A binder for this site has to cover exposed aromatic and aliphatic side chains on a β-sheet and its adjoining loops, while accommodating the charged residues around them, many of them arginines. Burying nonpolar surface is generally favorable, but taking a charge out of water is costly unless it finds a partner. The target is a RelE/ParE family toxin from a type II toxin-antitoxin system of Thermococcus.

Target sequence, possibly one domain of the protein: MSYELILSGKSEKALKKAPPEDRKRIVSALFKLKENPWAMQYKKLRGYPFYRVRVGDWRIIYTVDDEARIVYVVRLGKREGVYDSL

Starting minibinder, 71 residues with four helices: QSNPFAAGFLYLILKALGDFESLSPEIRERIVRRYRAMSPEERARVRRRYERMRREEPGFYERLLEASEEQ

Predicted starting complex, target first:
């Protein structure tokens, strides 16, 4: 069964700002995360329950609760594009 | 995964970012059930780590990304 995928408000904003070509690739990756977050080429971030997948120059940072079948996308953005939210 | 720490972290992040209340009642209930299953000690531990994350210098997520590229 697929997961429920939730985008944070910051992730939604970043997706809306993405160039159309990038947005299409990111949406495809999000669909794959929803199907099985463990089938992607993810990397676990040290010290936190975060995972990262790469989509071209973009990164998707997410957390997973397998028991609840939830994927929460906390941040997505370019490696060079730094967005702080203090 | 089935890590209670991850479940508690998910709850706290959703609440803090204002995303929890916009979820369907079914999804909210799943998240709360997982959080309630944690012991008081586990909840305190995840809250402390979350508060640390929130107080990190600007660029917290950028630093996490950089660390993952080196690992």
């Amino acid at each position: 069964m697929s997961y429920e995928l939730i985008l944070s408000g910051k992730s939604e904003k970043a997706l809306k700002k993405a160039p159309p070509e990038d947005r299409k690739r990111i949406v495809s990756a999000l669909f794959k995360l929803k199907e099985n977050p463990w089938a992607m080429q993810y990397k676990k971030l040290r010290g936190y329950p975060f995972y990262r997948v790469r989509v071209g120059d973009w990164r998707i940072i997410y957390t997973v609760d397998d028991e609840a079948r939830i994927v929460y996308v906390v941040r997505l953005g370019k490696r060079e594009g730094v967005y702080d939210s203090l | 995964q089935s890590n209670p720490f991850a479940a508690g972290f998910l709850y706290l992040i959703l609440k803090a970012l204002g995303d929890f209340e916009s979820l369907s009642p079914e999804i909210r209930e799943r998240i709360v059930r997982r959080y309630r299953a944690m012991s008081p000690e586990e909840r305190a531990r995840v809250r402390r780590r979350y508060e640390r994350m929130r107080r990190e210098e600007p660029g917290f997520y950028e630093r996490l990304l950089e660390a993952s590229e080196e690992q």

All structures here are generated by a model, and the effects on binding are predicted from those interfaces rather than measured. Each mutant is made from, and compared with, the best design so far, called the parent.

The first mutant is R30Y/P58D. Binder Arg30, in helix 2, rests against target Ala68 and hydrogen-bonds to its backbone, while Pro58, in a binder loop, has no steady contact. Introduced into this binder, the pair is a large setback for predicted binding. The mutant cannot be placed on the target with confidence. Losing the arginine's hydrogen bond or the proline's rigidity could be responsible.

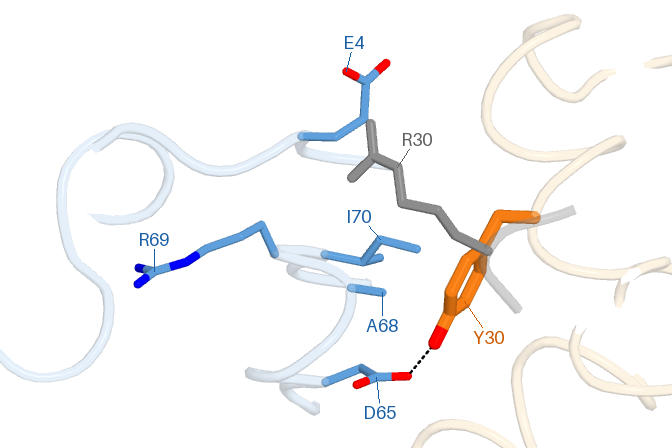
R30Y near target Asp65, Ala68 and Arg69, with the old side chain gray, the new one orange and target residues blue. Dashes in these pictures mark polar contacts in a single prediction; the text goes by what most predictions agree on, which may be fewer bonds.

In helix 1, binder Ile13 lies against target Phe50 and Tyr72. I13Q in the binder is predicted to strengthen binding to the target. Glutamine keeps both aromatic contacts and adds a hydrogen bond to target Thr63, so its polar tip may suit this partly polar spot. This mutant becomes the parent.

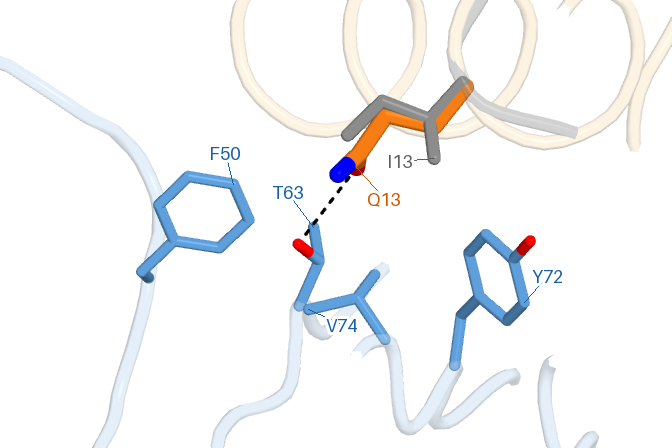
I13Q with target Phe50, Thr63, Tyr72 and Val74.

A16T changes a helix 1 alanine that makes no lasting contact with the target. Taken alone, this mutant is expected to bind about as tightly as the parent. Threonine finds no partner either, and the alanine stays.

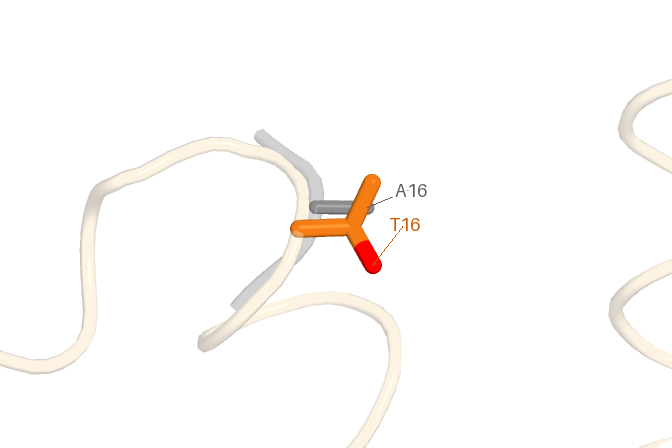
A16T, with no target residue near enough to draw.

Y61F removes the hydroxyl from binder Tyr61, which sits in helix 4 against target Phe50, Val74 and Arg75. Introduced into this binder, it is a neutral change for predicted binding. Phenylalanine keeps those neighbors and adds target Ile61, suggesting that the hydroxyl is dispensable. Binder Gln13 loses its hydrogen bond but reaches target Val74. The parent is unchanged.

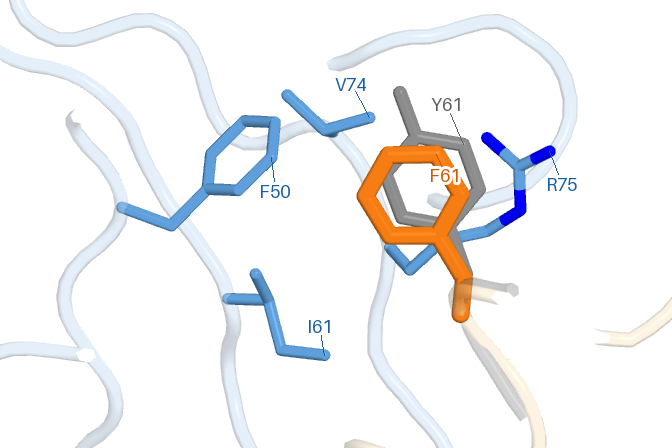
Y61F among target Phe50, Ile61, Val74 and Arg75.

Binder Arg63, also in helix 4, has no regular partner on the target. R63K leaves computed binding essentially as is. Lysine keeps the charge and likewise stays out of the interface, and it is not adopted.

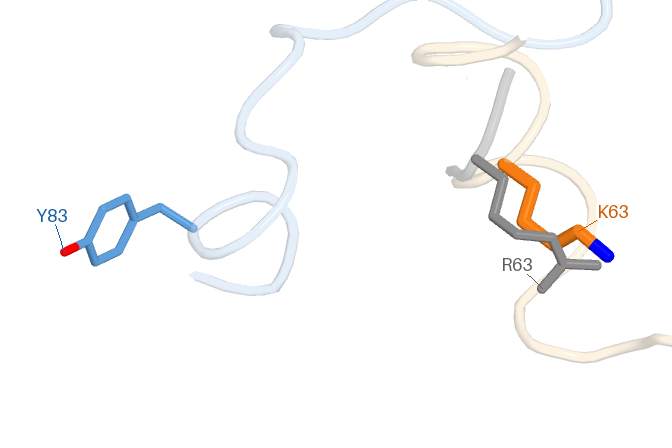
R63K with target Tyr83.

L10A/Y61F combines the same hydroxyl removal with a shortening of binder Leu10, which reaches from helix 1 to target Thr63, Ile70 and Tyr72. This mutant is expected to bind less tightly than the parent. Binder Phe61 sits as it does in the single mutant, but Ala10 only grazes target Thr63 and Tyr72. Since Y61F alone is neutral, the lost leucine packing is the likely cause.

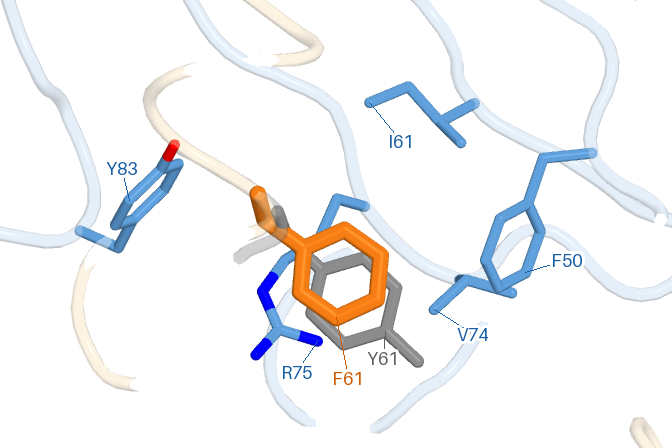
Y61F in the L10A/Y61F mutant, with target Phe50, Ile61, Val74 and Arg75.

L17E/Y61F pairs the hydroxyl removal with a change at binder Leu17, a helix 1 residue touching target Tyr72. Introduced together, they are an improvement for predicted binding. Binder Glu17 forms a salt bridge with target Arg75, against which the new phenylalanine also lies. Y61F alone is neutral in this same parent, so the gain probably comes from offering the arginine an opposite charge. Binder Gln13 again gives up its hydrogen bond and touches target Val74. Both mutations are carried forward.

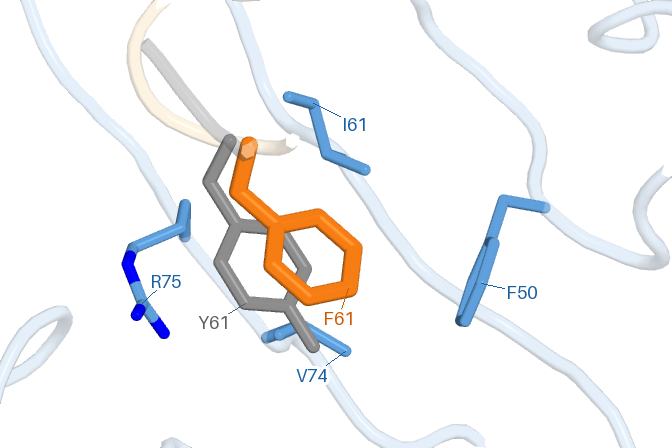
Y61F in the L17E/Y61F mutant, with target Phe50, Ile61, Val74 and Arg75.

Binder Asn3 and Glu21 lie in loops, neither in steady contact with the target. N3S/E21A leaves modelled binding about where it is. The replacements make no lasting contacts either, and the parent stands.

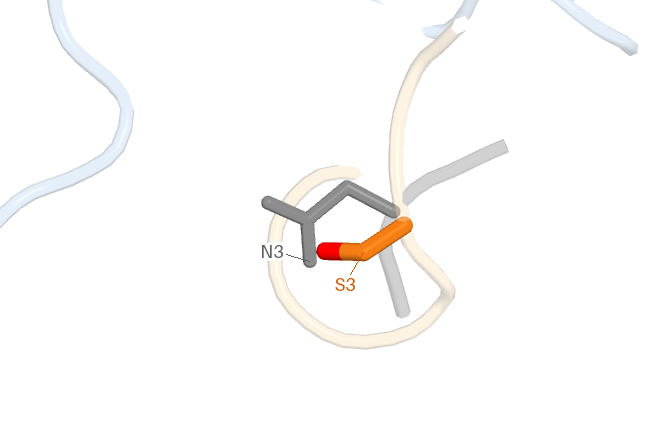
N3S in the N3S/E21A mutant, with no target residue in drawing range.

N3S/R49L joins that serine to a change in helix 3, where binder Arg49 touches target Gly47 and hydrogen-bonds to its backbone. The mutant is predicted to bind less tightly than the parent. Binder Leu49 settles against target Tyr48 and Pro49, while binder Phe9 loses contact with both. A leucine side chain cannot donate a hydrogen bond, which makes it the likelier culprit, although this pair does not isolate it.

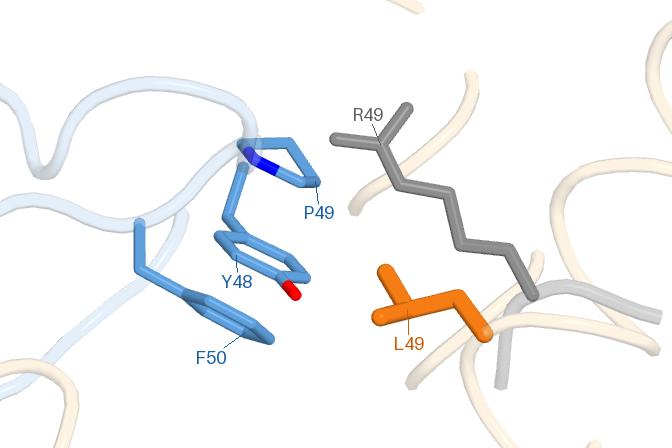
R49L with target Tyr48, Pro49 and Phe50, the old binder laid onto the new pose.

I27V trims binder Ile27, which meets target Glu4 from helix 2. In this binder it is a neutral change for predicted binding. Valine still reaches the glutamate, so the extra carbon seems to matter little. The parent keeps isoleucine.

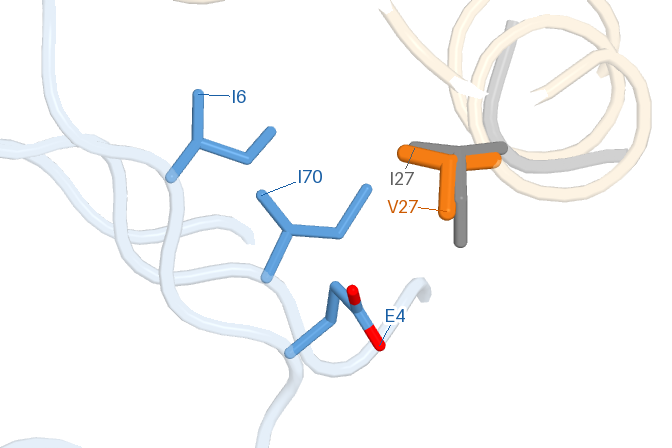
I27V with target Glu4, Ile6 and Ile70.

E17R/F61T reverses the charge that pairs with target Arg75 and removes the ring lying against target Phe50, Ile61, Val74 and Arg75. The combination greatly weakens predicted binding. The binder shifts, and its Thr61 lies against target Leu45, Tyr83 and Leu86 instead. Binder Arg17 hydrogen-bonds to the backbone of target Ser85 but sits near the like charge of target Arg75. Repulsion and lost aromatic packing are both plausible causes, and their shares cannot be separated.

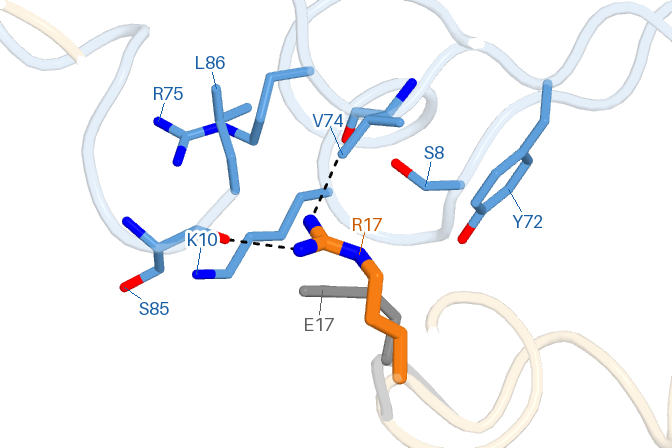
E17R with target Lys10, Tyr72, Arg75 and Ser85.

R49L by itself replaces the binder arginine that bonds to the backbone of target Gly47. Taken alone, this mutant is expected to bind less tightly than the parent. The leucine has no steady contact, the binder moves, and its Phe9 again leaves target Tyr48 and Pro49. The arginine's hydrogen bond may therefore help hold the binder in register with this target loop.

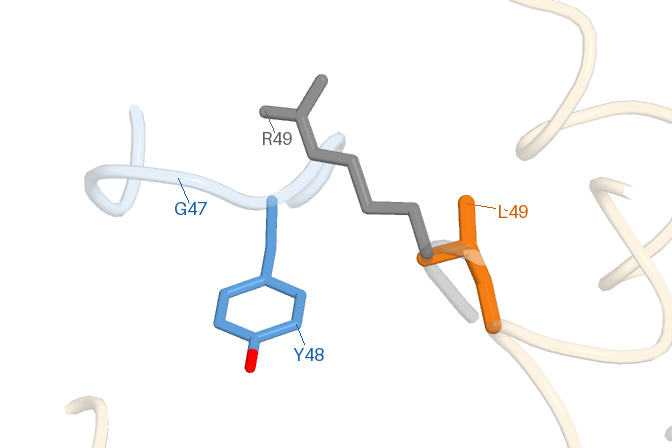
R49L with target Gly47 and Tyr48.

N3S by itself alters a binder loop asparagine with no settled partner. Introduced into the parent, it is neutral for computed binding. Serine has no steady contact either and is not kept, and the result supports blaming R49L for the earlier pair's decline.

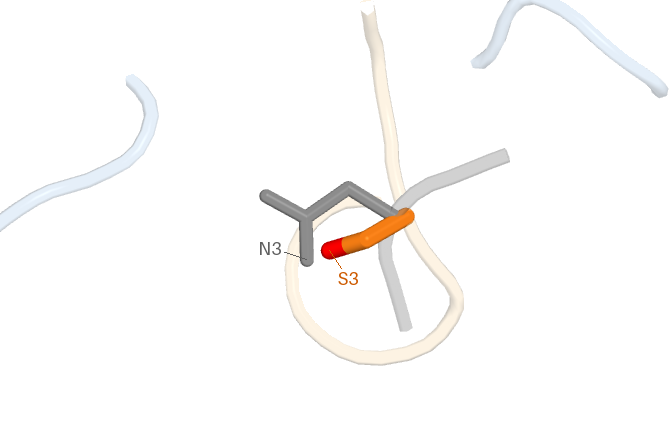
N3S, with no target residue close enough to show.

D19G/R30A removes two polar side chains. Binder Asp19, in the loop after helix 1, touches target Ser8 and hydrogen-bonds to target Tyr72 and the Gly9 backbone, while binder Arg30 bonds to the backbone of target Ala68. Together the mutations sharply weaken predicted binding. No reliable arrangement of the complex emerges. These hydrogen bonds may orient the binder, and glycine may also loosen the loop, but neither mutation can be singled out.

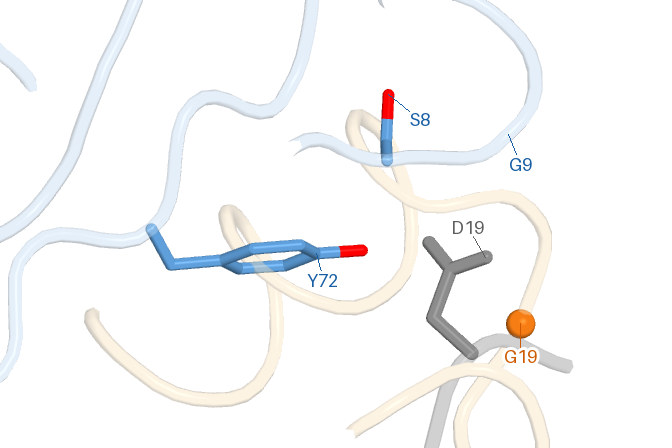
D19G with target Ser8, Gly9 and Tyr72, the mutant laid onto the earlier design's pose.

F9I replaces binder Phe9, whose ring extends from helix 1 to target Tyr48, Pro49 and Phe50. On its own, it is predicted to give binding about as tight as the parent's. Isoleucine retains target Pro49 and Phe50, so a sizeable nonpolar side chain appears sufficient here. The phenylalanine stays.

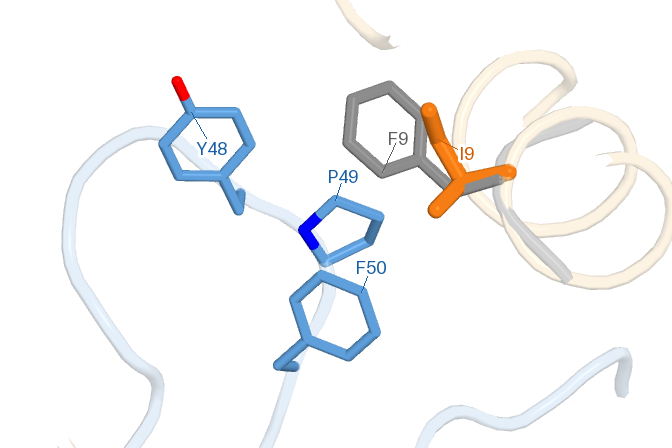
F9I with target Tyr48, Pro49 and Phe50.

E17D/R49L shortens the binder glutamate paired with target Arg75 and replaces the arginine bonded to target Gly47. Introduced into this binder, the pair is a setback for predicted binding. In a shifted pose, binder Asp17 hydrogen-bonds to target Tyr72 in place of the salt bridge, and binder Leu49 has no steady partner. Aspartate may be too short for the bridge, but R49L is unfavorable by itself and could account for the result.

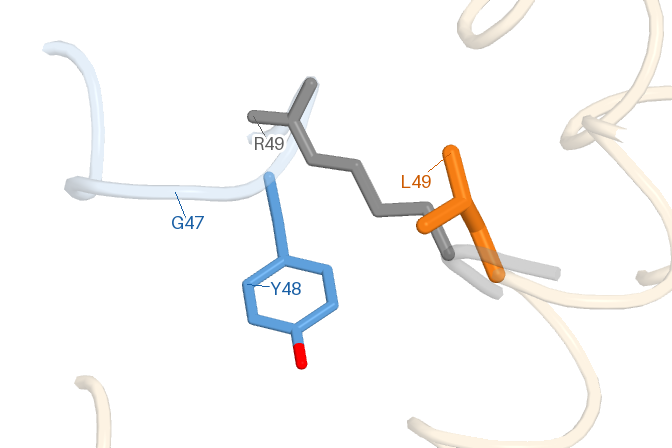
R49L in the E17D/R49L mutant, with target Gly47 and Tyr48.

Binder Arg36, in helix 2, has no steady target contact, and binder Glu66, in helix 4, only brushes target Arg79 and Glu80. R36E/E66N in the binder strengthens modelled binding. Glu36 remains outside the interface, Asn66 skims target Arg59, Lys78, Arg79 and Glu80, and binder Gln71 comes to rest on target Lys43. These light contacts do not explain the gain, and neither mutation is tested alone. Both pass into the parent.

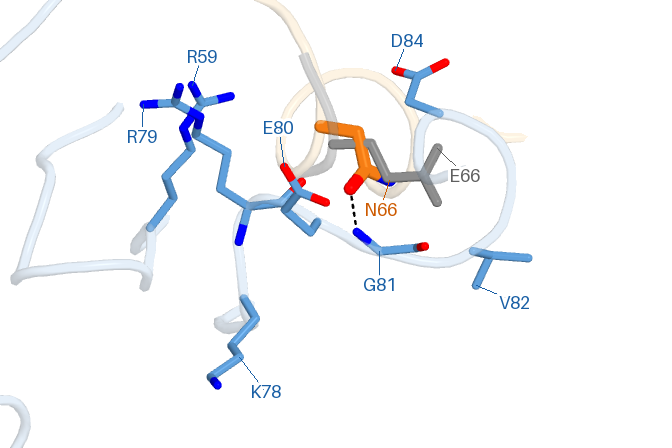
E66N near target Arg59, Lys78, Arg79 and Glu80.

F61L exchanges the binder ring that lies against target Phe50, Ile61, Val74 and Arg75 for an aliphatic side chain. Taken alone, this mutant is expected to bind less tightly than the parent. Leucine loses target Ile61 while keeping the others. Since tyrosine does about as well as phenylalanine without that contact, the likelier explanation is that a broad, flat ring fills this patch better.

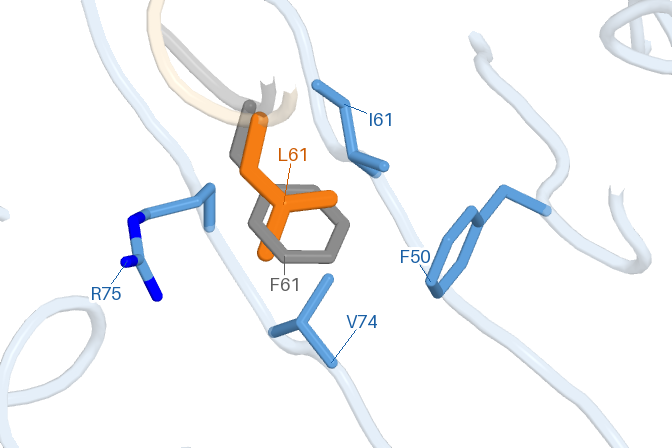
F61L with target Phe50, Ile61, Val74 and Arg75.

L10A/D19G cuts back binder Leu10, now against target Thr63, Val64, Ile70 and Tyr72, and binder Asp19, which hydrogen-bonds to target Gly9 and Tyr72. Introduced together, they are a large setback for predicted binding. The alanine retains only target Tyr72, and the glycine makes no steady contact. The drop exceeds that of L10A/Y61F, suggesting a further cost from losing the aspartate, though the parents differ.

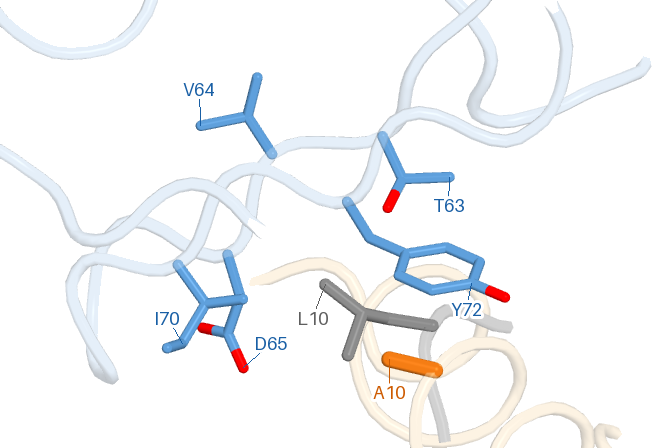
L10A with target Thr63, Val64, Ile70 and Tyr72.

The best design overall carries I13Q/L17E/R36E/Y61F/E66N. It is predicted to bind far better than the starting design, and its interface is modelled with confidence.

Final sequence: QSNPFAAGFLYLQLKAEGDFESLSPEIRERIVRRYEAMSPEERARVRRRYERMRREEPGFFERLLNASEEQ

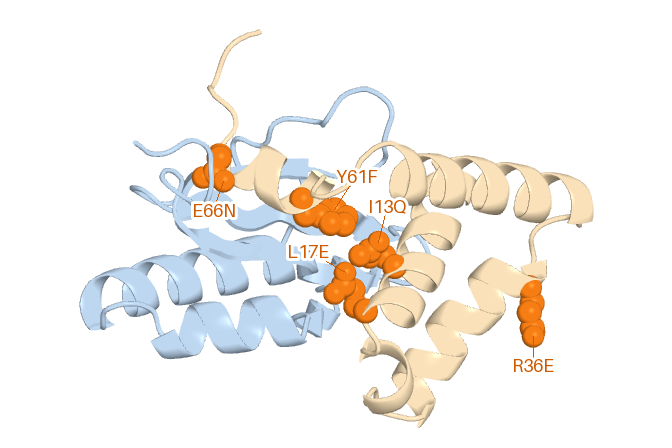
The whole final complex, with the target pale blue, the binder pale orange and the side chains that differ from the start as orange spheres.

For this target, the predictions favor a well-filled nonpolar center. That means an aromatic ring at binder position 61 against target Phe50, Val74 and Arg75, and a side chain with leucine's bulk at position 10 against target Ile70 and Tyr72. Binder position 9 accepts phenylalanine or isoleucine, and position 27 isoleucine or valine. Glutamine is preferred to isoleucine at position 13, although its initial hydrogen bond does not persist.

Around that center, the predictions favor specific polar partners: binder Glu17 for target Arg75, and binder Arg49 for the backbone of target Gly47. Binder Asp19 and Arg30 also seem worth keeping, and Glu36 with Asn66 is favored, but the evidence for these comes only from paired mutations. The changes tried at binder positions 3, 16, 21 and 63 make little predicted difference. The models argue against shrinking binder residues 10 or 61, against removing side chains that hydrogen-bond to the target's backbone and, less certainly, against placing a positive charge beside target Arg75.